Target, a bacterial nuclear transport factor 2 family protein: MHPNAELLNRLYTCLAHKDADGMAACYDPDATFHDIAFDLKGRDRIRAMWGLVHHAQGFKAAFKVIDADDEKGTAELVDQYVFGGTGRHVRNVIHSEFTFRNGLITGHRDTCDAFSWGVQALGPVKGALTYLVPALRRRTARKKLDSFIRKHPAQA

Starting minibinder, 65 residues long: DSDFFFFIFFMLFELYVLAVELLEELQEGRKGGSSEEEEEDREIIEQLKEGVRFMERIAKKLMKQ

Co-folded model of the target and the binder:
């Protein structure tokens, strides 16, 4: 098994065990993360985002590492949880792309069906709204992350 | 089927009303916030306007049936 495939397996095993510190150790200090909700720079903000994710009620994750070489990797993730704002159940299929350097993740990009996610999390009307207006979705997510960080301050 | 079309029309109407109300609130409530918040508001307003136009095009299409 390629060492970067082992790295991804470790990342997702930590996710399934809600181990945000273990997940953070897989990223380069200057790593970037991007998905439908967040655009983050730096390992510390990525660690905080995973802490927020683990806070979701009923969080469960299943994963499969698809491929990895010296430079790039791919995986599939299915997560399930109760969305905090609405109490609605979400099941989200995520395709993950990674870049690597020196045995660490330097870039992490997740893609999923934003319309399906929105309808599940928010219902059909508000879900459609956030699909049509990604800037609103992203601002809302950023505010939630900033609030989480204030309530759970990082180590000084 | 007419029930299916009524459902779609009703959902589109609710979405349109919500989008227009949010657009009005953002435009009326615009104040000297941080430079970053002002840029976010402008981007949200632009995307809302595009969404409203899109919904108007769909509504015109549905009314021709």

The site is a mostly helical stretch of the target, running from the nonpolar P124, V125, A128 and L129, through L132, the loop residue V133, A135 and L136, to the positively charged R139 and R142. In the starting binder, helix 1 lays M11, E14, L15 and L18 against the first group. Helix 2 covers the far end with I44, Q47 and L48, while its E40 and D41 form salt bridges with the arginines.

All structures and binding outcomes here are computer predictions, not measurements. Each mutant is made from the best design so far, called the parent, and compared with it. Residues numbered above 100 always belong to the target, and the rest to the binder.

## An amide and a ring on helix 1

What does E14Q/L22F do to the starting design?

It ranks worse, so the parent stays. The binder shifts: Q14 lies against target L129 where E14 met V125, and F22 grazes R139 where L22 grazed L136. M11 trades P124 for A128 and L129, while L15 loses V125 and A128. The new seating appears less favorable, though either replacement could be causing it.

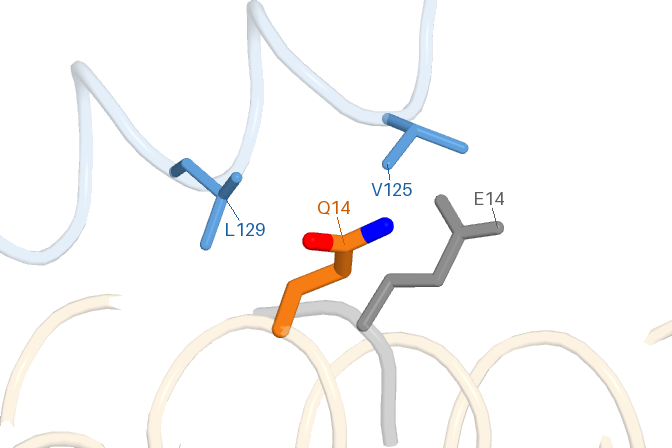
E14Q near target V125 and L129, with the old binder laid onto the new pose; in close-ups the old side chain is gray, the new one orange and target residues blue. Here and below, any dashes link polar atoms that lie close in one sampled model; only those that persist from model to model count as bonds in the text.

## Positions 40 and 44

How does E40Y/I44T fare?

Computed binding goes down sharply, and the mutant has no reliable bound pose. In the parent, E40 pairs with target R142, and I44 nestles against A135, L136 and R139. Tyrosine cannot make that salt bridge, and threonine brings a hydroxyl to a largely nonpolar patch. Either could matter.

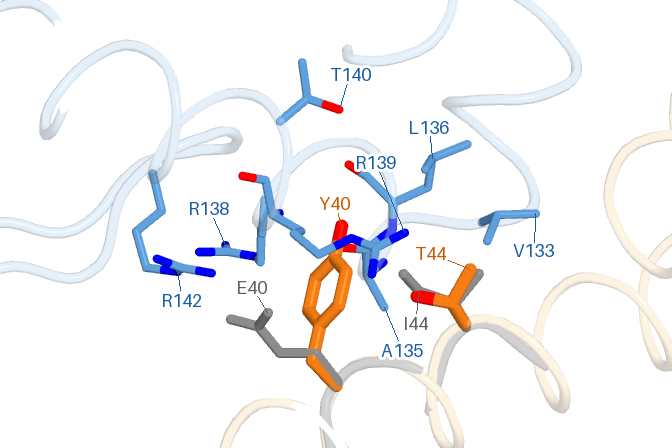
I44T and E40Y laid onto the earlier pose, near target A135, L136, R139 and R142.

## Early in helix 1

Does I8A/M11Y change the prediction?

It ranks about level with the parent and is not kept. Binder position 8 has no lasting contact with the target as either residue. Y11 retains the methionine's contacts with P124 and V125 and adds a hydrogen bond to the P124 backbone. The ring fits, but the extra bond brings no evident gain here.

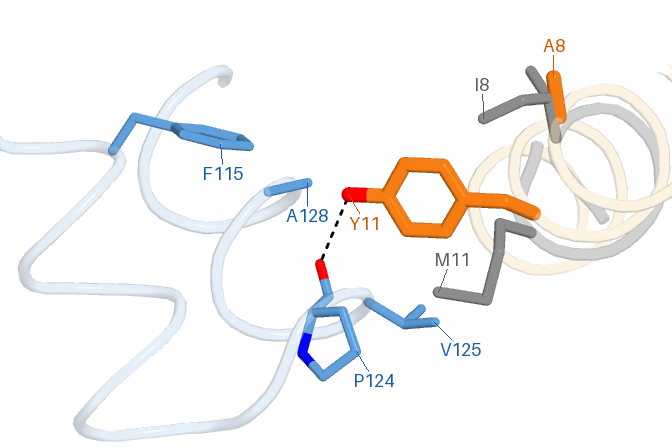
M11Y and I8A with target F115, P124, V125 and A128.

## Changes along both helices

What comes of E14S/L15Y/E40M/L48T?

Computed binding hardly moves, and the parent stays. S14 still meets target V125, while Y15 gives up V125, keeps A128 and L129, and reaches L132. M40 lies along R139 without the R142 salt bridge, and T48 only brushes V133, which L48 covered. Binder I44 and M55 pick up V133 and L132, and L18 moves from L129 to V125. Gains may be offsetting losses, but the R142 salt bridge is dispensable in this combination.

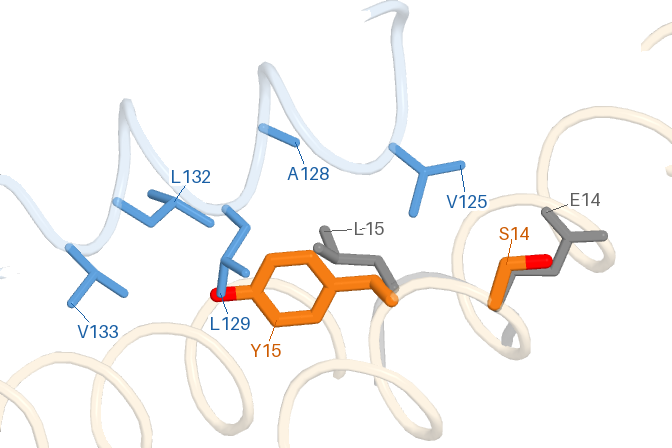
L15Y and E14S with target V125, A128, L129 and L132.

## Branching and polarity

How does L15I/L26M/I44T/Q47E compare?

This mutant underperforms badly in silico, with no dependable pose. Parent L15 rests on target V125, A128 and L129, whereas L26 only skims R139. Q47 lies against V133 and A135 and hydrogen-bonds to the A135 backbone; glutamate would lose its amide donor and bring a charge there. I44T has now appeared in two severe losses, which casts suspicion on a polar residue at 44 without isolating it.

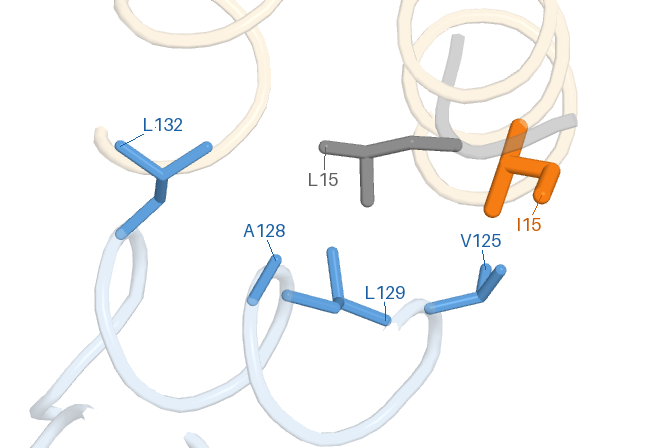
L15I laid onto the earlier pose, beside target V125, A128, L129 and L132.

## Tyrosine with another partner

What about S2R/M11Y?

No change in affinity is expected, and the parent is retained. Neither serine nor arginine at binder position 2 holds on to the target. Y11 again covers P124 and V125 and bonds to the P124 backbone. Two similar results, each with a partner away from the interface, suggest that tyrosine and methionine serve about equally well in this parent.

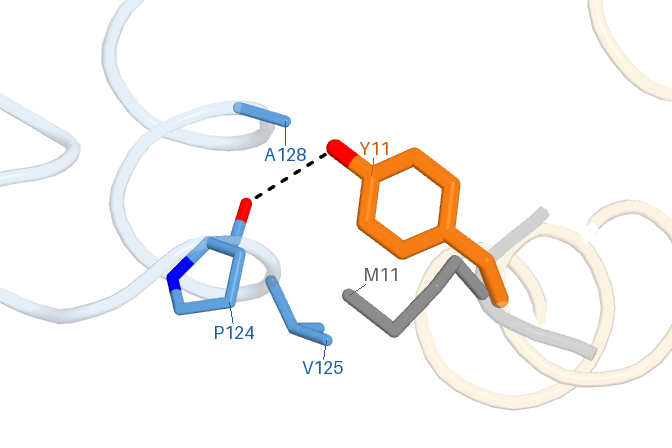
M11Y with target P124, V125 and A128.

## Size and charge on helix 2

How does L22Q/E40W/I44L/L48R rank?

It ranks far worse, and no trustworthy pose emerges. L22 had only slight contact with target L136, but the other three replacements alter established contacts. W40 removes the acid facing R142, L44 reshapes the side chain against A135 and L136, and R48 puts a positive charge where leucine covered nonpolar V133. The blame cannot be divided among them.

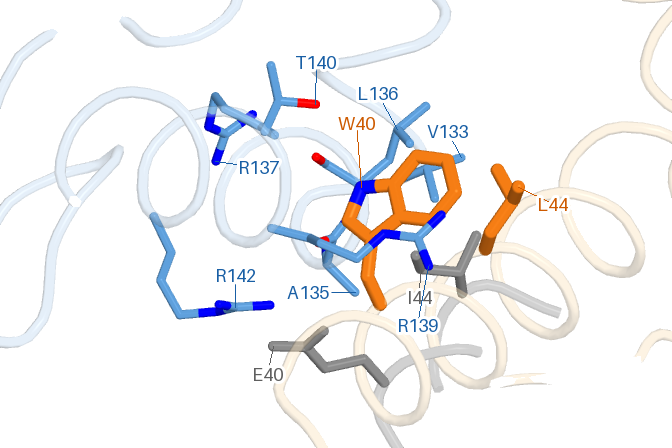
E40W and I44L laid onto the earlier pose, near target A135, L136, R139 and R142.

## Positions 11 and 43

What is the effect of M11V/E43Y?

The pair is expected to reduce affinity greatly, leaving the binder's placement uncertain. Valine may be too short to cover target P124 and V125 as methionine and tyrosine do. Alternatively, a bulky ring may fit poorly at 43, where glutamate only brushed A135.

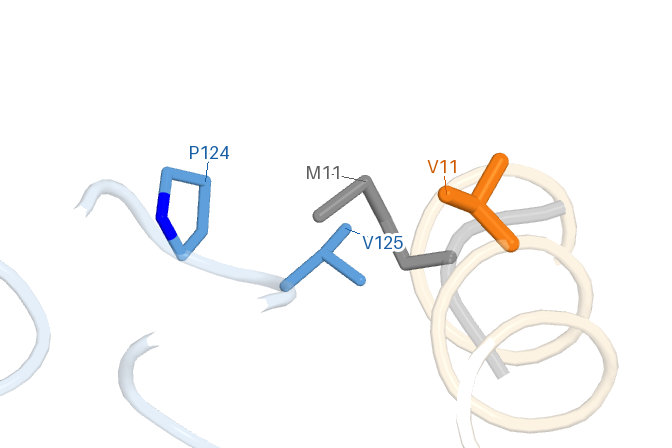
M11V laid onto the earlier pose, with target P124 and V125.

## One longer, one shorter

Does A19M/E43G make a difference?

Computed binding is essentially unchanged, so neither replacement is kept. A19 lightly touched target L129; the longer M19 reaches L132, while binder L15 loses V125. G43 grazes A135 much as glutamate did, suggesting that the side chain at 43 contributes little in this parent.

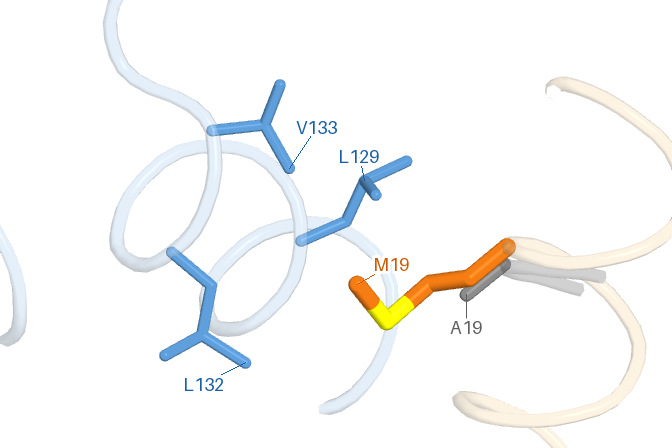
A19M with target L129, L132 and V133.

## Two small side chains

Where does L22T/G51A land?

It outperforms the parent in silico, and both replacements are carried forward. G51 had no steady contact, but the methyl group of A51 sits against target L132. T22 lightly touches L129 as well as L136, and binder L18 gains K126. Alanine also favors a helix more than glycine does. Added nonpolar contact and a steadier helix are plausible reasons, though the two replacements share the credit.

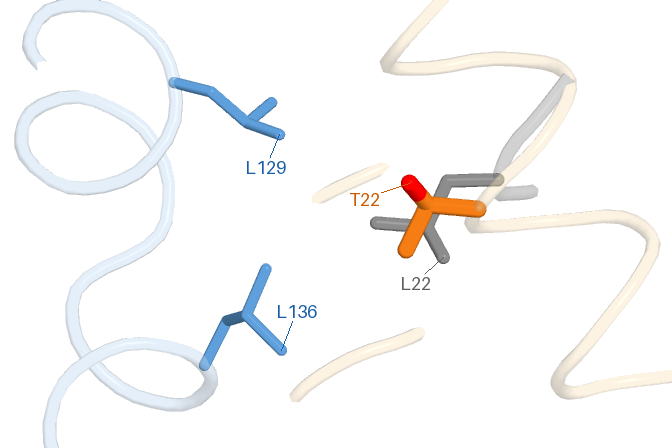
L22T with target L129 and L136.

## Positions 19 and 26

How does the new parent respond to A19W/L26Q?

Computed binding drops steeply. A19 and L26 skimmed target L129 and R139, respectively, and neither new residue keeps a steady contact. The binder shifts, with E14 losing V125 and L15 losing V125 and A128, while F7 takes up V125 and M11 gains A128 and L129. Tryptophan may be too bulky where the flexible methionine fitted, although L26Q could also contribute.

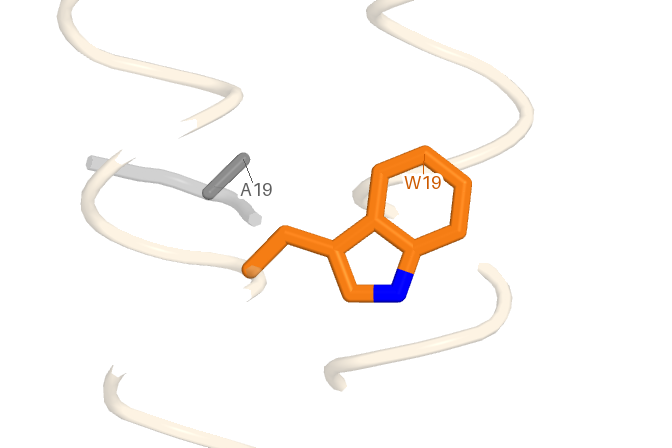
A19W, with the old binder laid onto the new pose and no target residue close enough to draw.

## Trimming two side chains

What happens with E14D/A51G?

The combination is computed to be strongly unfavorable. D14 still touches target V125, but the return to glycine at 51 removes that position's contact with L132. This fits a useful role for alanine. However, aspartate is also a poorer helix former than glutamate, so the loss may come from both helices.

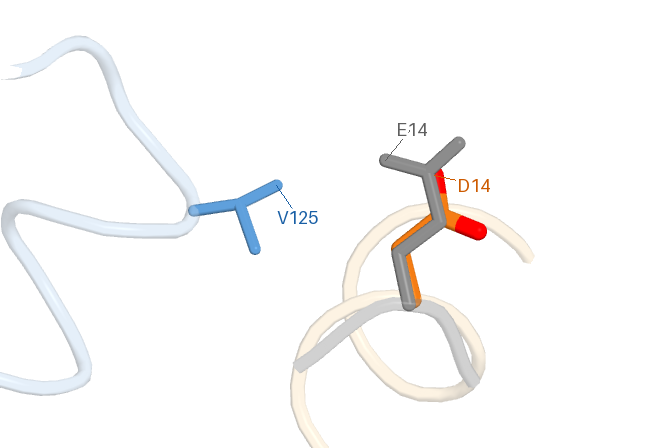
E14D with target V125.

## Two nonpolar replacements

How does L18A/I44L perform?

It falls far below the parent in silico and yields no convincing pose. L18 lay against target K126 and L129, a reach that alanine probably cannot match. Leucine at 44 has the same size as isoleucine but branches farther from the backbone, which may suit A135, L136 and R139 less well. Both mutants containing L44 rank poorly, each with other changes present.

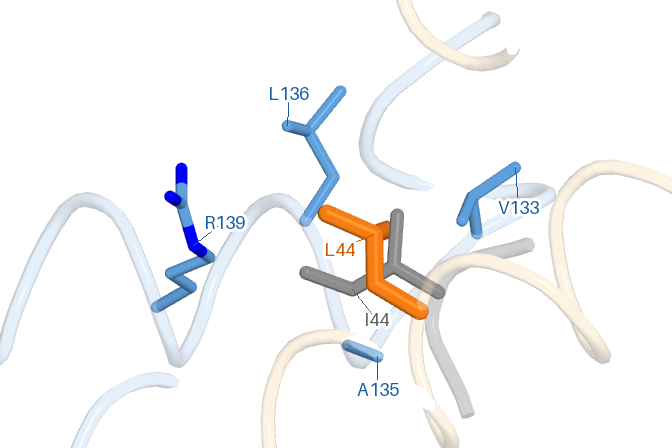
I44L with target V133, A135, L136 and R139.

## Rings and aspartates

What does A19W/L26D/E40D/A51F do?

A large reduction in affinity is expected, and the bound arrangement is unresolved. W19 and F51 put large rings where alanines sat beside target L129 and L132, which could crowd the interface. D26 adds a charge to a position that skimmed R139. D40 keeps the charge that paired with R142 but on a shorter arm. No single cause stands out.

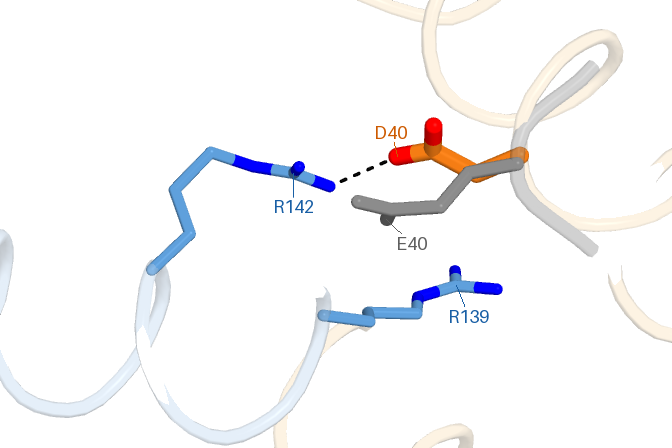
E40D with target R139 and R142.

## An amide and a valine

How does L26N/I44V compare with the parent?

It ranks worse and is set aside. V44 keeps the contacts with target A135, L136 and R139, and N26 grazes R139 as leucine did. The differences appear along helix 1: L15 loses V125 and A128, L18 loses K126, F7 gains V125, and M11 gains A128 and L129. Contacts at the replaced positions do not explain the decline.

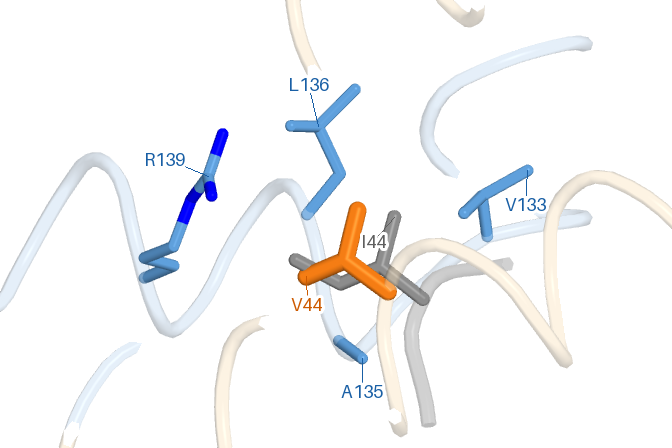
I44V with target V133, A135, L136 and R139.

## Positions 18 and 26

What is predicted for L18F/L26M?

Computed binding goes down, and the parent stays. F18 keeps target K126 and L129 and adds V125, while M26 remains in slight contact with R139. The wider coverage brings no net benefit, and the contacts do not show why. Every mutant that replaces L26 has ranked lower, though none changes it alone.

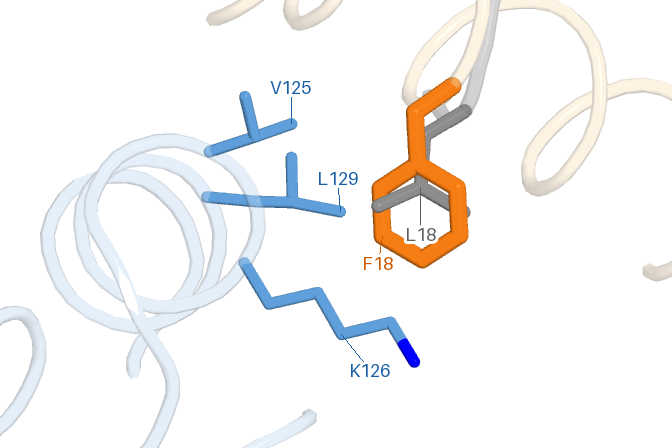
L18F with target V125, K126 and L129.

## Facing an arginine

What follows from D41R/E43F?

The mutant ranks far worse, with no credible pose. D41 formed a salt bridge with target R139, so arginine there would turn attraction into likely repulsion. E43, which rests on A135 in this parent, becomes aromatic, as it did in the severe loss with M11V/E43Y. Both the charge reversal and the ring are suspects.

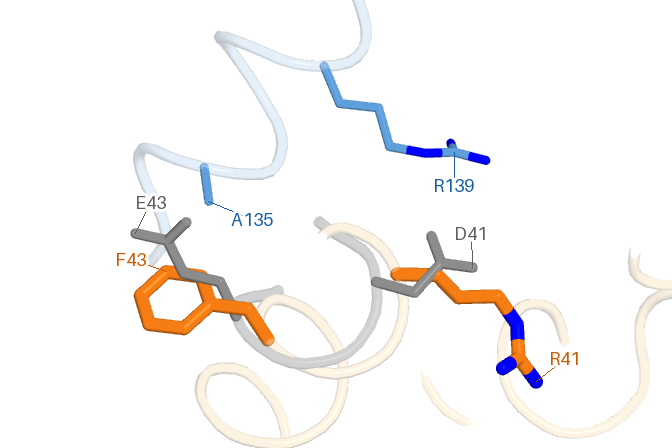
E43F and D41R with target A135 and R139.

## Resizing side chains on both helices

How does F7A/M11Y/L15V/I44V fare?

It is expected to enhance affinity, and all four replacements are kept. Position 7 has no steady contact before or after. Y11 adds its hydrogen bond to the target's P124 backbone, while V15 and V44 preserve the contacts of the larger residues they replace. L18 gains V125, T22 settles against L136, and E40 lies closer along R142. In exchange, Q47 loses V133 and P134, and A51 loses L132.

Smaller side chains may let the helices seat better. Yet M11Y was neutral earlier and I44V belonged to a lower-ranking mutant, so the gain can only be assigned to the combination.

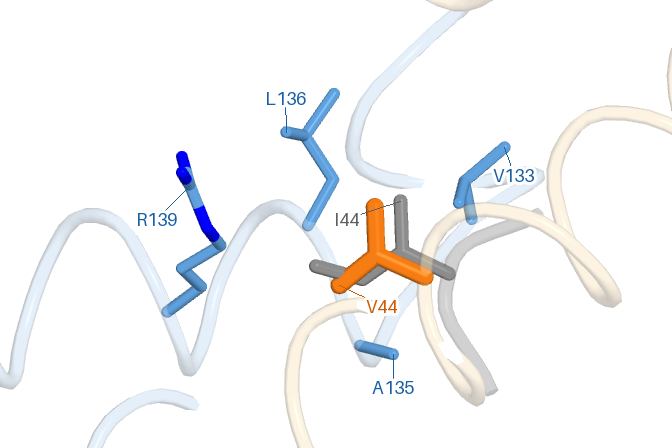
I44V with target V133, A135, L136 and R139.

## The resulting design

The best design overall carries F7A/M11Y/L15V/L22T/I44V/G51A. It ranks far better than the start in silico, and its interface is predicted with confidence.

Its sequence is: DSDFFFAIFFYLFEVYVLAVETLEELQEGRKGGSSEEEEEDREVIEQLKEAVRFMERIAKKLMKQ

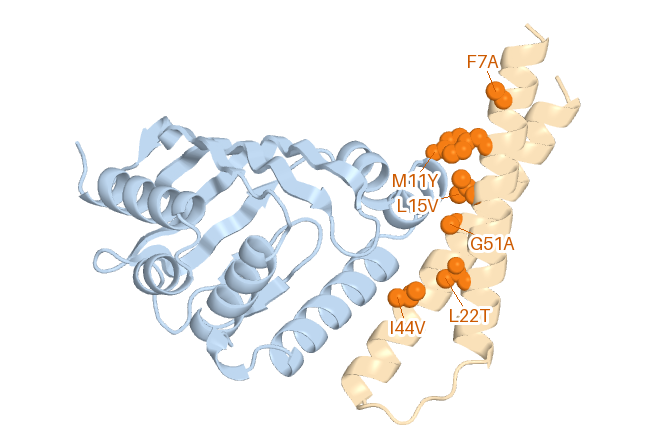
The whole final complex, with the target pale blue, the binder pale orange and side chains that differ from the start as orange spheres.

## What this target wants

The predictions favor nonpolar coverage of target P124 through L129 by binder helix 1. Position 11 suits tyrosine or methionine, with tyrosine also bonding to the P124 backbone. Valine or leucine fits at 15, and tyrosine is tolerated in one combination. Leucine is preferred at 18, with E14 beside V125 and the small T22 against L136.

On helix 2, they favor a nonpolar residue branched near the backbone at 44, isoleucine or valine, against A135, L136 and R139. Q47 bonds to the A135 backbone, L48 covers V133, and F54 covers L132. Alanine is the preferred residue at 51, even though its own L132 contact is gone in the final design. D41 and E40 answer the charges of R139 and R142, although methionine at 40 can be accommodated.

The predictions argue against large rings at 19, 40, 43 and 51, threonine or leucine at 44, positive charge at 41 or 48, valine at 11, alanine at 18, and replacing L26. Each of these warnings comes from mutants with several replacements, so none is established on its own.